# Mutating a minibinder against HlyU

The starting design was a 93-residue minibinder that lay against the transcriptional activator HlyU, from Pseudomonadota, through two helices and the loop between them. Its structures and all effects on binding were predicted by a model, and nothing was measured in the laboratory.

Target sequence: MFHCIVLDMSKLENTNIKVSSSSLNELQTRAASVAEQLALLSNTNRLLVLCHLLEGEQSVGDLQSQLELSQSALSQHLSKLRDAGMVATRRDRQTIFYRIADPRVQEMMEALYRIYCV

Starting binder sequence: GLSEEQEEKVEAVLDEAEEIFEEFASKIYGEDGDESSDVAQEFGKKYAEAKDKLDKAYDDAEDDPENLEGYLEEFYEIIEEAQEEFAEIAAKQ

Co-folded model of the target and the binder:
């Protein structure tokens, strides 16, 4: 396992909140989106990719050199993260760079690092 | 090296290749990216070979931009050969 990676969840405290039907629909939509992100995070290699991207933008080649993955398997993990909007790409000639694109994913990964690796 | 217009043409072809390659990777690796099967390992090898050919063709085009149209044809030939190999590999699983 690269560095020290373990999962963590924040706690939400709610009291005296009045929920309308439109507010309930918003909560359900947010919960579904979070669940999809968490499902993608429930894979060791995708967690490791995101941990490396916390340090900044990286090329596919740099990521591969730091992981025990074939080029094609890494590409498939990156594709899943990109299609979910969690990372974004930048092309420079024949090289593709990846970066974390969702600030919520950034915060989640930082929290996991803070709680499990500090 | 390549002009901005020439670079855009090459990047469009390479982006198309990426989409095709990702589609096969999705079929072969599944949700967890399992590389343990013989099919997955054969795919990984052929994937890397195709990427190396594309990288070399890109370098050749940069060194000889006057013949870009010929290199674009070479890119498509590499992609088509890779598609056929990937389809054969996928059929084994």

Binder helix 1 ran from the target's strand residues R91 and I96 across the helix bearing S72, Q76 and R82. The acidic binder loop met target N43, R46 and S70, and helix 2 returned past target Q71 and S75 to R93 and Q94. Each candidate was made from, and compared with, the best design so far, called the template.

## E31→D, K51→Q and L54→M

In the binder loop, the backbone of E31 hydrogen-bonded to target R46. On helix 2, K51 rested against target Q71, while L54 had no stable contact. The candidate was predicted to perform on par with the template, and was not retained.

D31 kept the backbone bond and added a salt bridge to target K80, and binder L14 now met target R91. Q51 still touched Q71, and M54 stayed out of contact. The added contacts brought no evident net benefit.

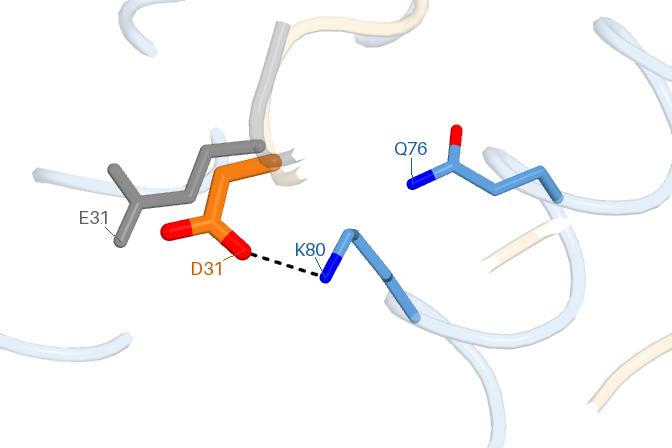
E31→D near target Q76 and K80, with the old side chain gray, the new one orange and target residues blue. Here and below, any dashes link polar atoms that lie close in one sampled model; the text counts only contacts that most of the models share.

## E11→K, Y29→W and F43→T

On helix 1, E11 lay against target R91, and Y29 hydrogen-bonded to target S70 and S72 while covering S72, A73 and Q76. F43, on helix 2, also touched S72. These mutations greatly loosened the binder's predicted grip.

No reliable arrangement of the complex emerged. Lysine may have been repelled by R91, tryptophan may have been too large, or threonine may have left a gap beside S72.

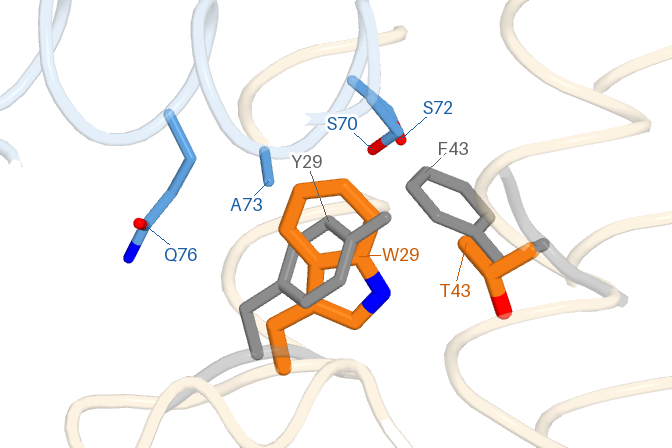
Y29→W and F43→T, overlaid on the template's pose, near target S70, S72, A73 and Q76.

## E11→R and E22→K

Both mutations reversed charges on helix 1, where E11 touched target R91 and E22 lay against target S79 and formed a salt bridge with R82. The computed effect was strongly unfavorable for binding.

R11 placed a positive charge beside R91. K22 hydrogen-bonded to S79 and paired with target D83 instead of R82, while binder Y58 lost contact with target R93. The new salt bridge apparently could not compensate for setting basic residues against an arginine-rich surface.

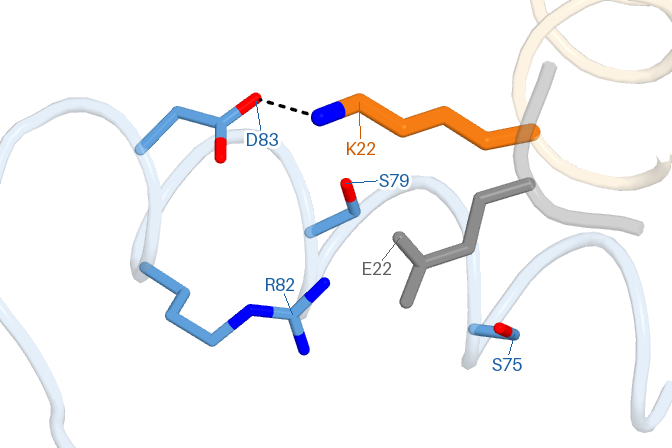
E22→K near target S75, S79, R82 and D83.

## G44→Y and K51→Q

On helix 2, G44 only grazed target S72, and K51 leaned on target Q71. The model indicated severely impaired binding.

It could not place the binder with confidence. Because K51→Q had appeared in a candidate that matched the template, suspicion fell on the tyrosine, which probably needed more room than glycine had left.

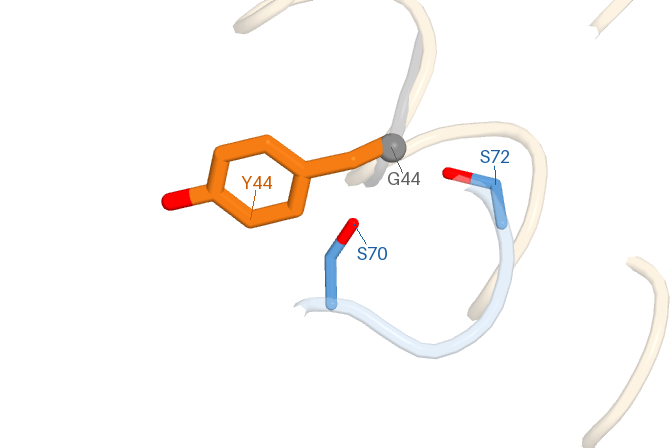
G44→Y near target S70 and S72.

## E7→K and Y58→R

E7, early in helix 1, brushed target R93, and Y58 on helix 2 lay against target R93 and Q94. This candidate was predicted to perform far worse than the template.

Its position on the target was uncertain. Both mutations added positive charge near R93, but the second also removed an aromatic ring from the interface, which may have been the greater cost.

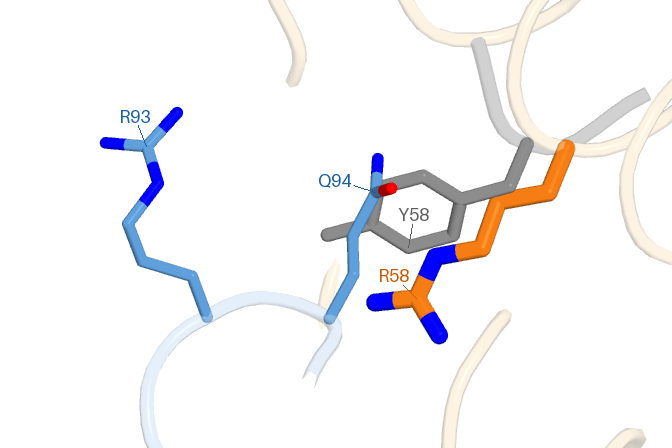
Y58→R near target R93 and Q94.

## E7→D, E22→D and F43→K

On helix 1, E7 made marginal contact with target R93, and E22 engaged target S79 and R82. On helix 2, F43 rested on target S72. The modelled hold on the target became much weaker.

No dependable pose was found. Aspartate preserved the charge at 22 but might have fallen short of R82, and lysine at 43 put a charge where a hydrophobic ring had been. These effects could not be separated.

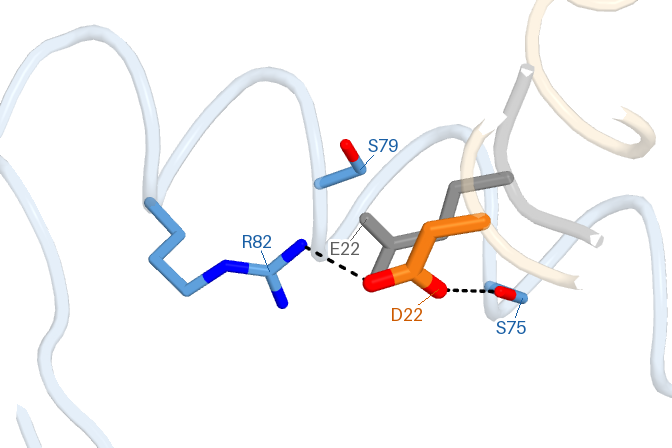
E22→D near target S75, S79 and R82.

## A25→H and G44→H

A25 on helix 1 touched target Q76, and G44 on helix 2 lay just within reach of target S72. The predicted effect on binding was highly unfavorable.

The model settled on no convincing complex. Two rigid, polar rings had replaced very small residues facing the same target helix, so crowding was a plausible cause.

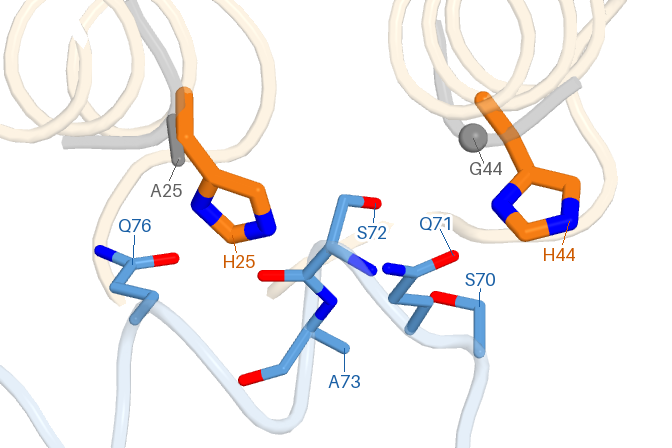
A25→H and G44→H near target S70, Q71, S72, A73 and Q76.

## Y47→H and K51→P

On helix 2, Y47 covered target Q71 and S72 and hydrogen-bonded to S75, while K51 adjoined Q71. The calculation pointed to greatly impaired binding.

The binder could not be positioned reliably. Proline lacks the backbone NH needed within a helix and may have distorted helix 2, and histidine could not be expected to match the tyrosine's reach.

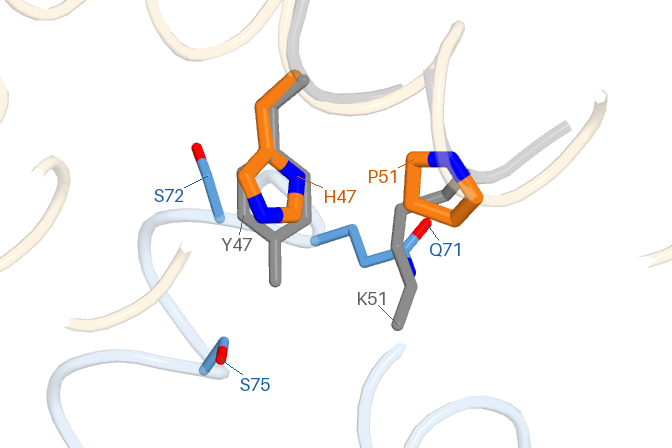
Y47→H and K51→P near target Q71, S72 and S75.

## F43→Y and E62→Q

Both sites lay on helix 2, with F43 against target S72 and E62 in a salt bridge with target R93. In the prediction, the candidate performed worse than the template.

Y43 kept the contact with S72, whereas Q62 scarcely reached R93. Loss of the charge pair was the most visible explanation, although a penalty from the added hydroxyl remained possible.

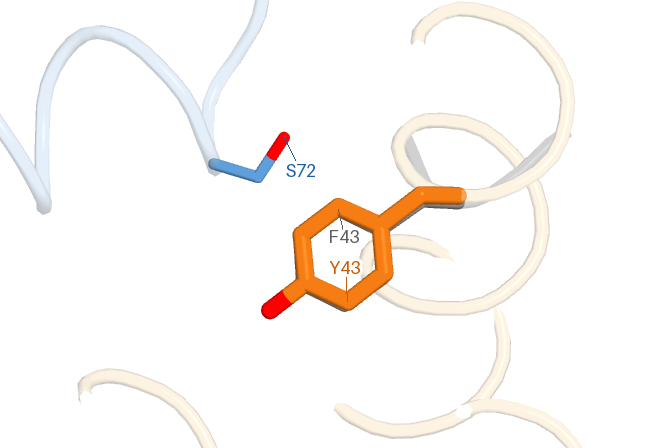
F43→Y near target S72.

## E31→D, D32→E and E35→R

In the loop, the backbones of E31 and D32 hydrogen-bonded to target R46 and N43, respectively. E35 bonded to target S70, including its backbone, and touched A73. The expected grip was loosened drastically.

No trustworthy pose resulted. E31→D had been tolerated earlier, making the other mutations likelier causes. Arginine in particular could not accept hydrogen bonds as E35 could.

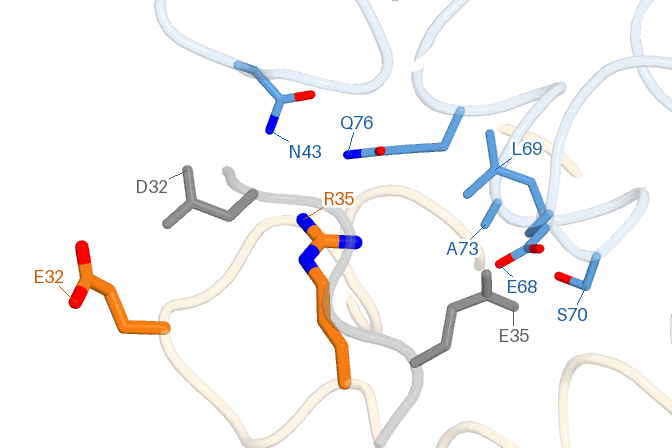
E35→R and D32→E, overlaid on the template's pose, near target N43, E68, L69, S70, A73 and Q76.

## E18→D, A25→L and E31→D

On helix 1, E18 lay against target I96 and A25 against target Q76, while the backbone of loop residue E31 bonded to target R46. The computed effect was favorable for binding, and the candidate became the template with all three mutations.

D18 formed a salt bridge with target R91, L25 spread across target S72, S75 and Q76, and D31 again added the bridge to target K80. Binder E22 lost its contact with target S79, and binder D32 its bond to target N43. Since E31→D had brought no gain in the first candidate, the new charge pair at 18 or the fuller packing at 25 probably contributed. Leucine, flexible and nonpolar, may have fitted where histidine could not.

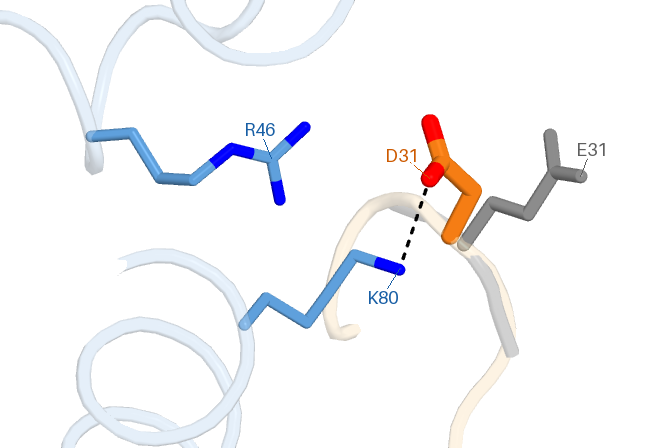
E31→D near target R46 and K80.

## E11→D and Y29→F

On helix 1 of the new template, E11 touched target R91, and Y29 hydrogen-bonded to target S72 while lying over S72, A73 and Q76. Predicted binding was sharply impaired.

D11 and F29 kept the same packing partners, but the hydrogen bond to S72 disappeared, as did contact between binder L14 and target Q94. These modest changes did not readily explain so large a decline.

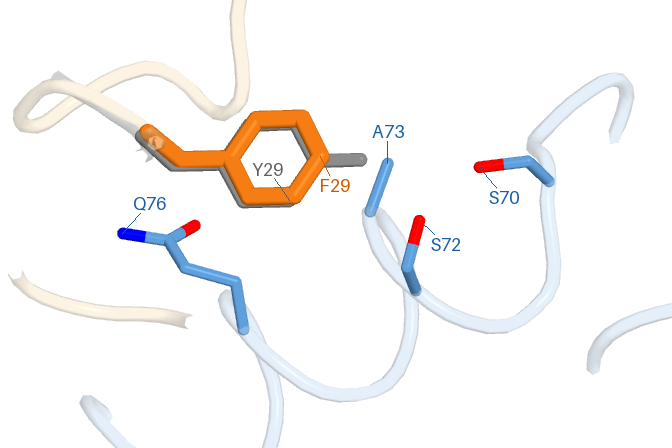
Y29→F near target S70, S72, A73 and Q76.

## E7→R and Y29→L

At opposite ends of helix 1, E7 skimmed target R93, and Y29 bonded to target S72 and covered S72, A73 and Q76. The candidate was predicted to outperform the template and replaced it, carrying both mutations forward.

L29 touched S72 and Q76 without a hydrogen bond, so losing that bond was unlikely to explain the preceding result by itself. Binder D32 gained a salt bridge to target R46, the backbone of binder G33 bonded to target Q76, and binder Y47 settled against target S75, although binder E35 lost its bond to the target S70 backbone. R7 sat near the like charge of R93, which made leucine the more plausible source of the gain, perhaps by letting the loop resettle.

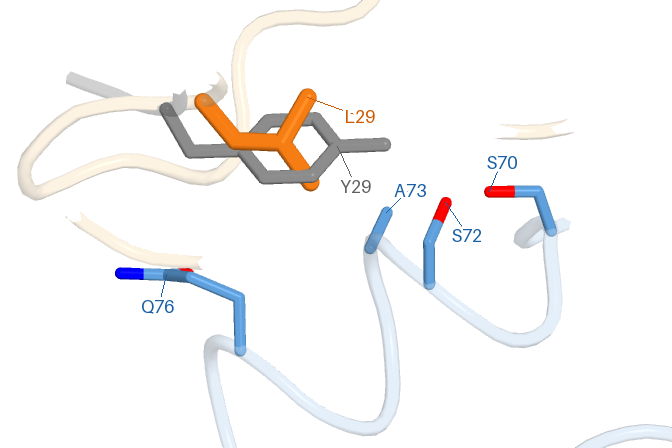
Y29→L near target S70, S72, A73 and Q76.

## E11→Y, L29→Y and E35→Y

On helix 1, E11 now lay against target R91 and R93 and bonded to the R93 backbone, and L29 touched target S72 and Q76. In the loop, E35 bonded to target S70 and touched A73. The three tyrosines loosened the modelled grip.

Y11 preserved its predecessor's contacts, and Y29 restored the bond to S72. Y35 still touched A73 but exchanged S70 for bonds to target Q76 and H77, and binder D55 reached target Q94. However, binder L14, D15 and D31 lost, respectively, packing on target Q94, packing on R91 and the backbone bond to R46. The larger rings may have displaced these contacts, and two negative charges were also gone.

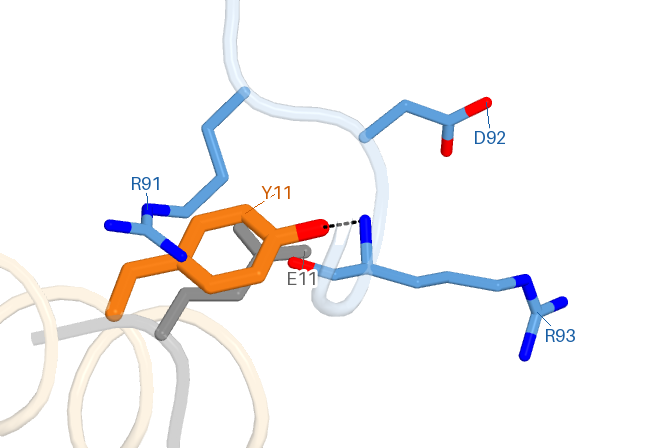
E11→Y near target R91, D92 and R93.

## K51→T and D59→L

On helix 2, K51 rested on target Q71, and D59 hydrogen-bonded to target Q94. The predicted effect was very unfavorable for binding.

T51 kept the contact with Q71 and added a hydrogen bond, but L59 found no lasting partner. Binder L14 came away from target R91, and binder L29 and G33 from target Q76. Losing the polar anchor at 59, or introducing a poor helix former at 51, may have shifted the whole binder.

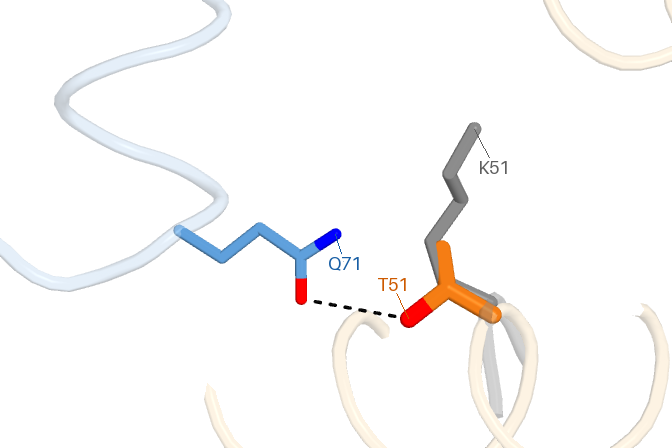
K51→T near target Q71.

## E11→F, D15→Y and F43→K

On helix 1, E11 engaged target R91 and R93, and D15 lay against R91 in a salt bridge. F43 on helix 2 touched target S72. The model reported much poorer binding.

It offered no credible placement. Removing two acids beside the arginines was a likely cause, but F43→K had also appeared in an earlier candidate without a reliable pose.

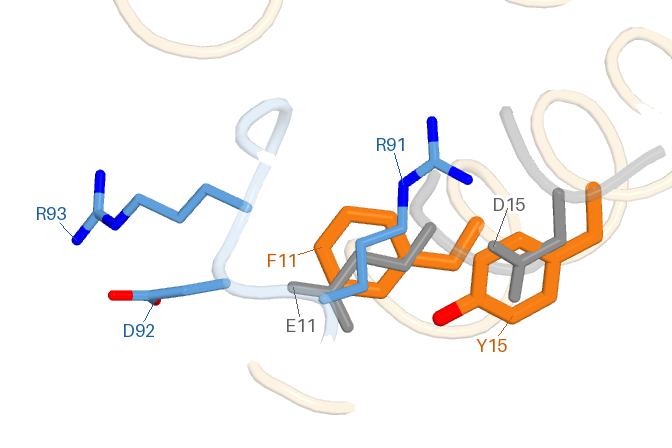
E11→F and D15→Y near target R91, D92 and R93.

## L14→M, L29→I and E35→W

On helix 1, L14 touched target R91 and Q94, and L29 touched target S72 and Q76. In the loop, E35 bonded to target S70 and lay against A73. The candidate was predicted to fall far below the template.

The binding arrangement was unresolved. As with arginine and tyrosine at 35, tryptophan may have disrupted the bond to S70, although methionine or the β-branched isoleucine could also have disturbed the packing.

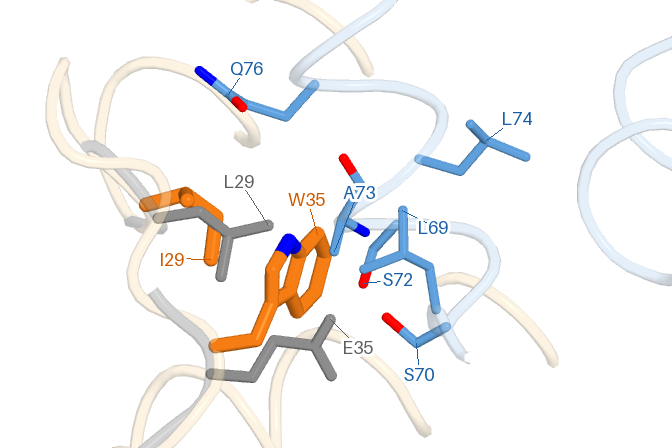
E35→W and L29→I, overlaid on the template's pose, near target L69, S70, S72, A73, L74 and Q76.

## The final design and what HlyU asks of a binder

The best design carried E7→R, E18→D, A25→L, Y29→L and E31→D. It was predicted to bind better than the starting design, with a confidently modelled interface.

Final binder sequence: GLSEEQREKVEAVLDEADEIFEEFLSKILGDDGDESSDVAQEFGKKYAEAKDKLDKAYDDAEDDPENLEGYLEEFYEIIEEAQEEFAEIAAKQ

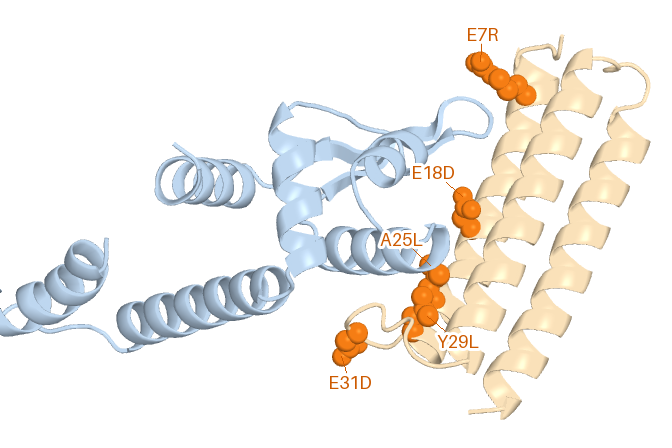
The final complex, with the target pale blue, the binder pale orange and side chains differing from the start as orange spheres.

Because mutations were always combined, the preferences of single positions remained inferences. The predictions favored acids facing the target's basic residues: binder E11, D15 and D18 around R91, E22 at R82, D31 at K80 and D32 at R46. They also favored hydrophobic packing on the target helix around S72, with leucines at binder positions 25 and 29 and the rings of F43 and Y47. Binder L14 and Y58 covered the target's R91–Q94 segment, and binder K51 rested on Q71. Hydrogen bonds from binder E35 to S70, Y47 to S75, D59 to Q94 and the loop backbone to Q76 completed the interface.

The predictions disfavored candidates with positive charge at binder positions 11, 22 or 58, although arginine was tolerated at the peripheral position 7. They also disfavored those with bulk at 44, proline within helix 2, or replacements for E11, E35 or F43. A new salt bridge or hydrogen bond did not guarantee better predicted binding, particularly when established contacts were lost elsewhere.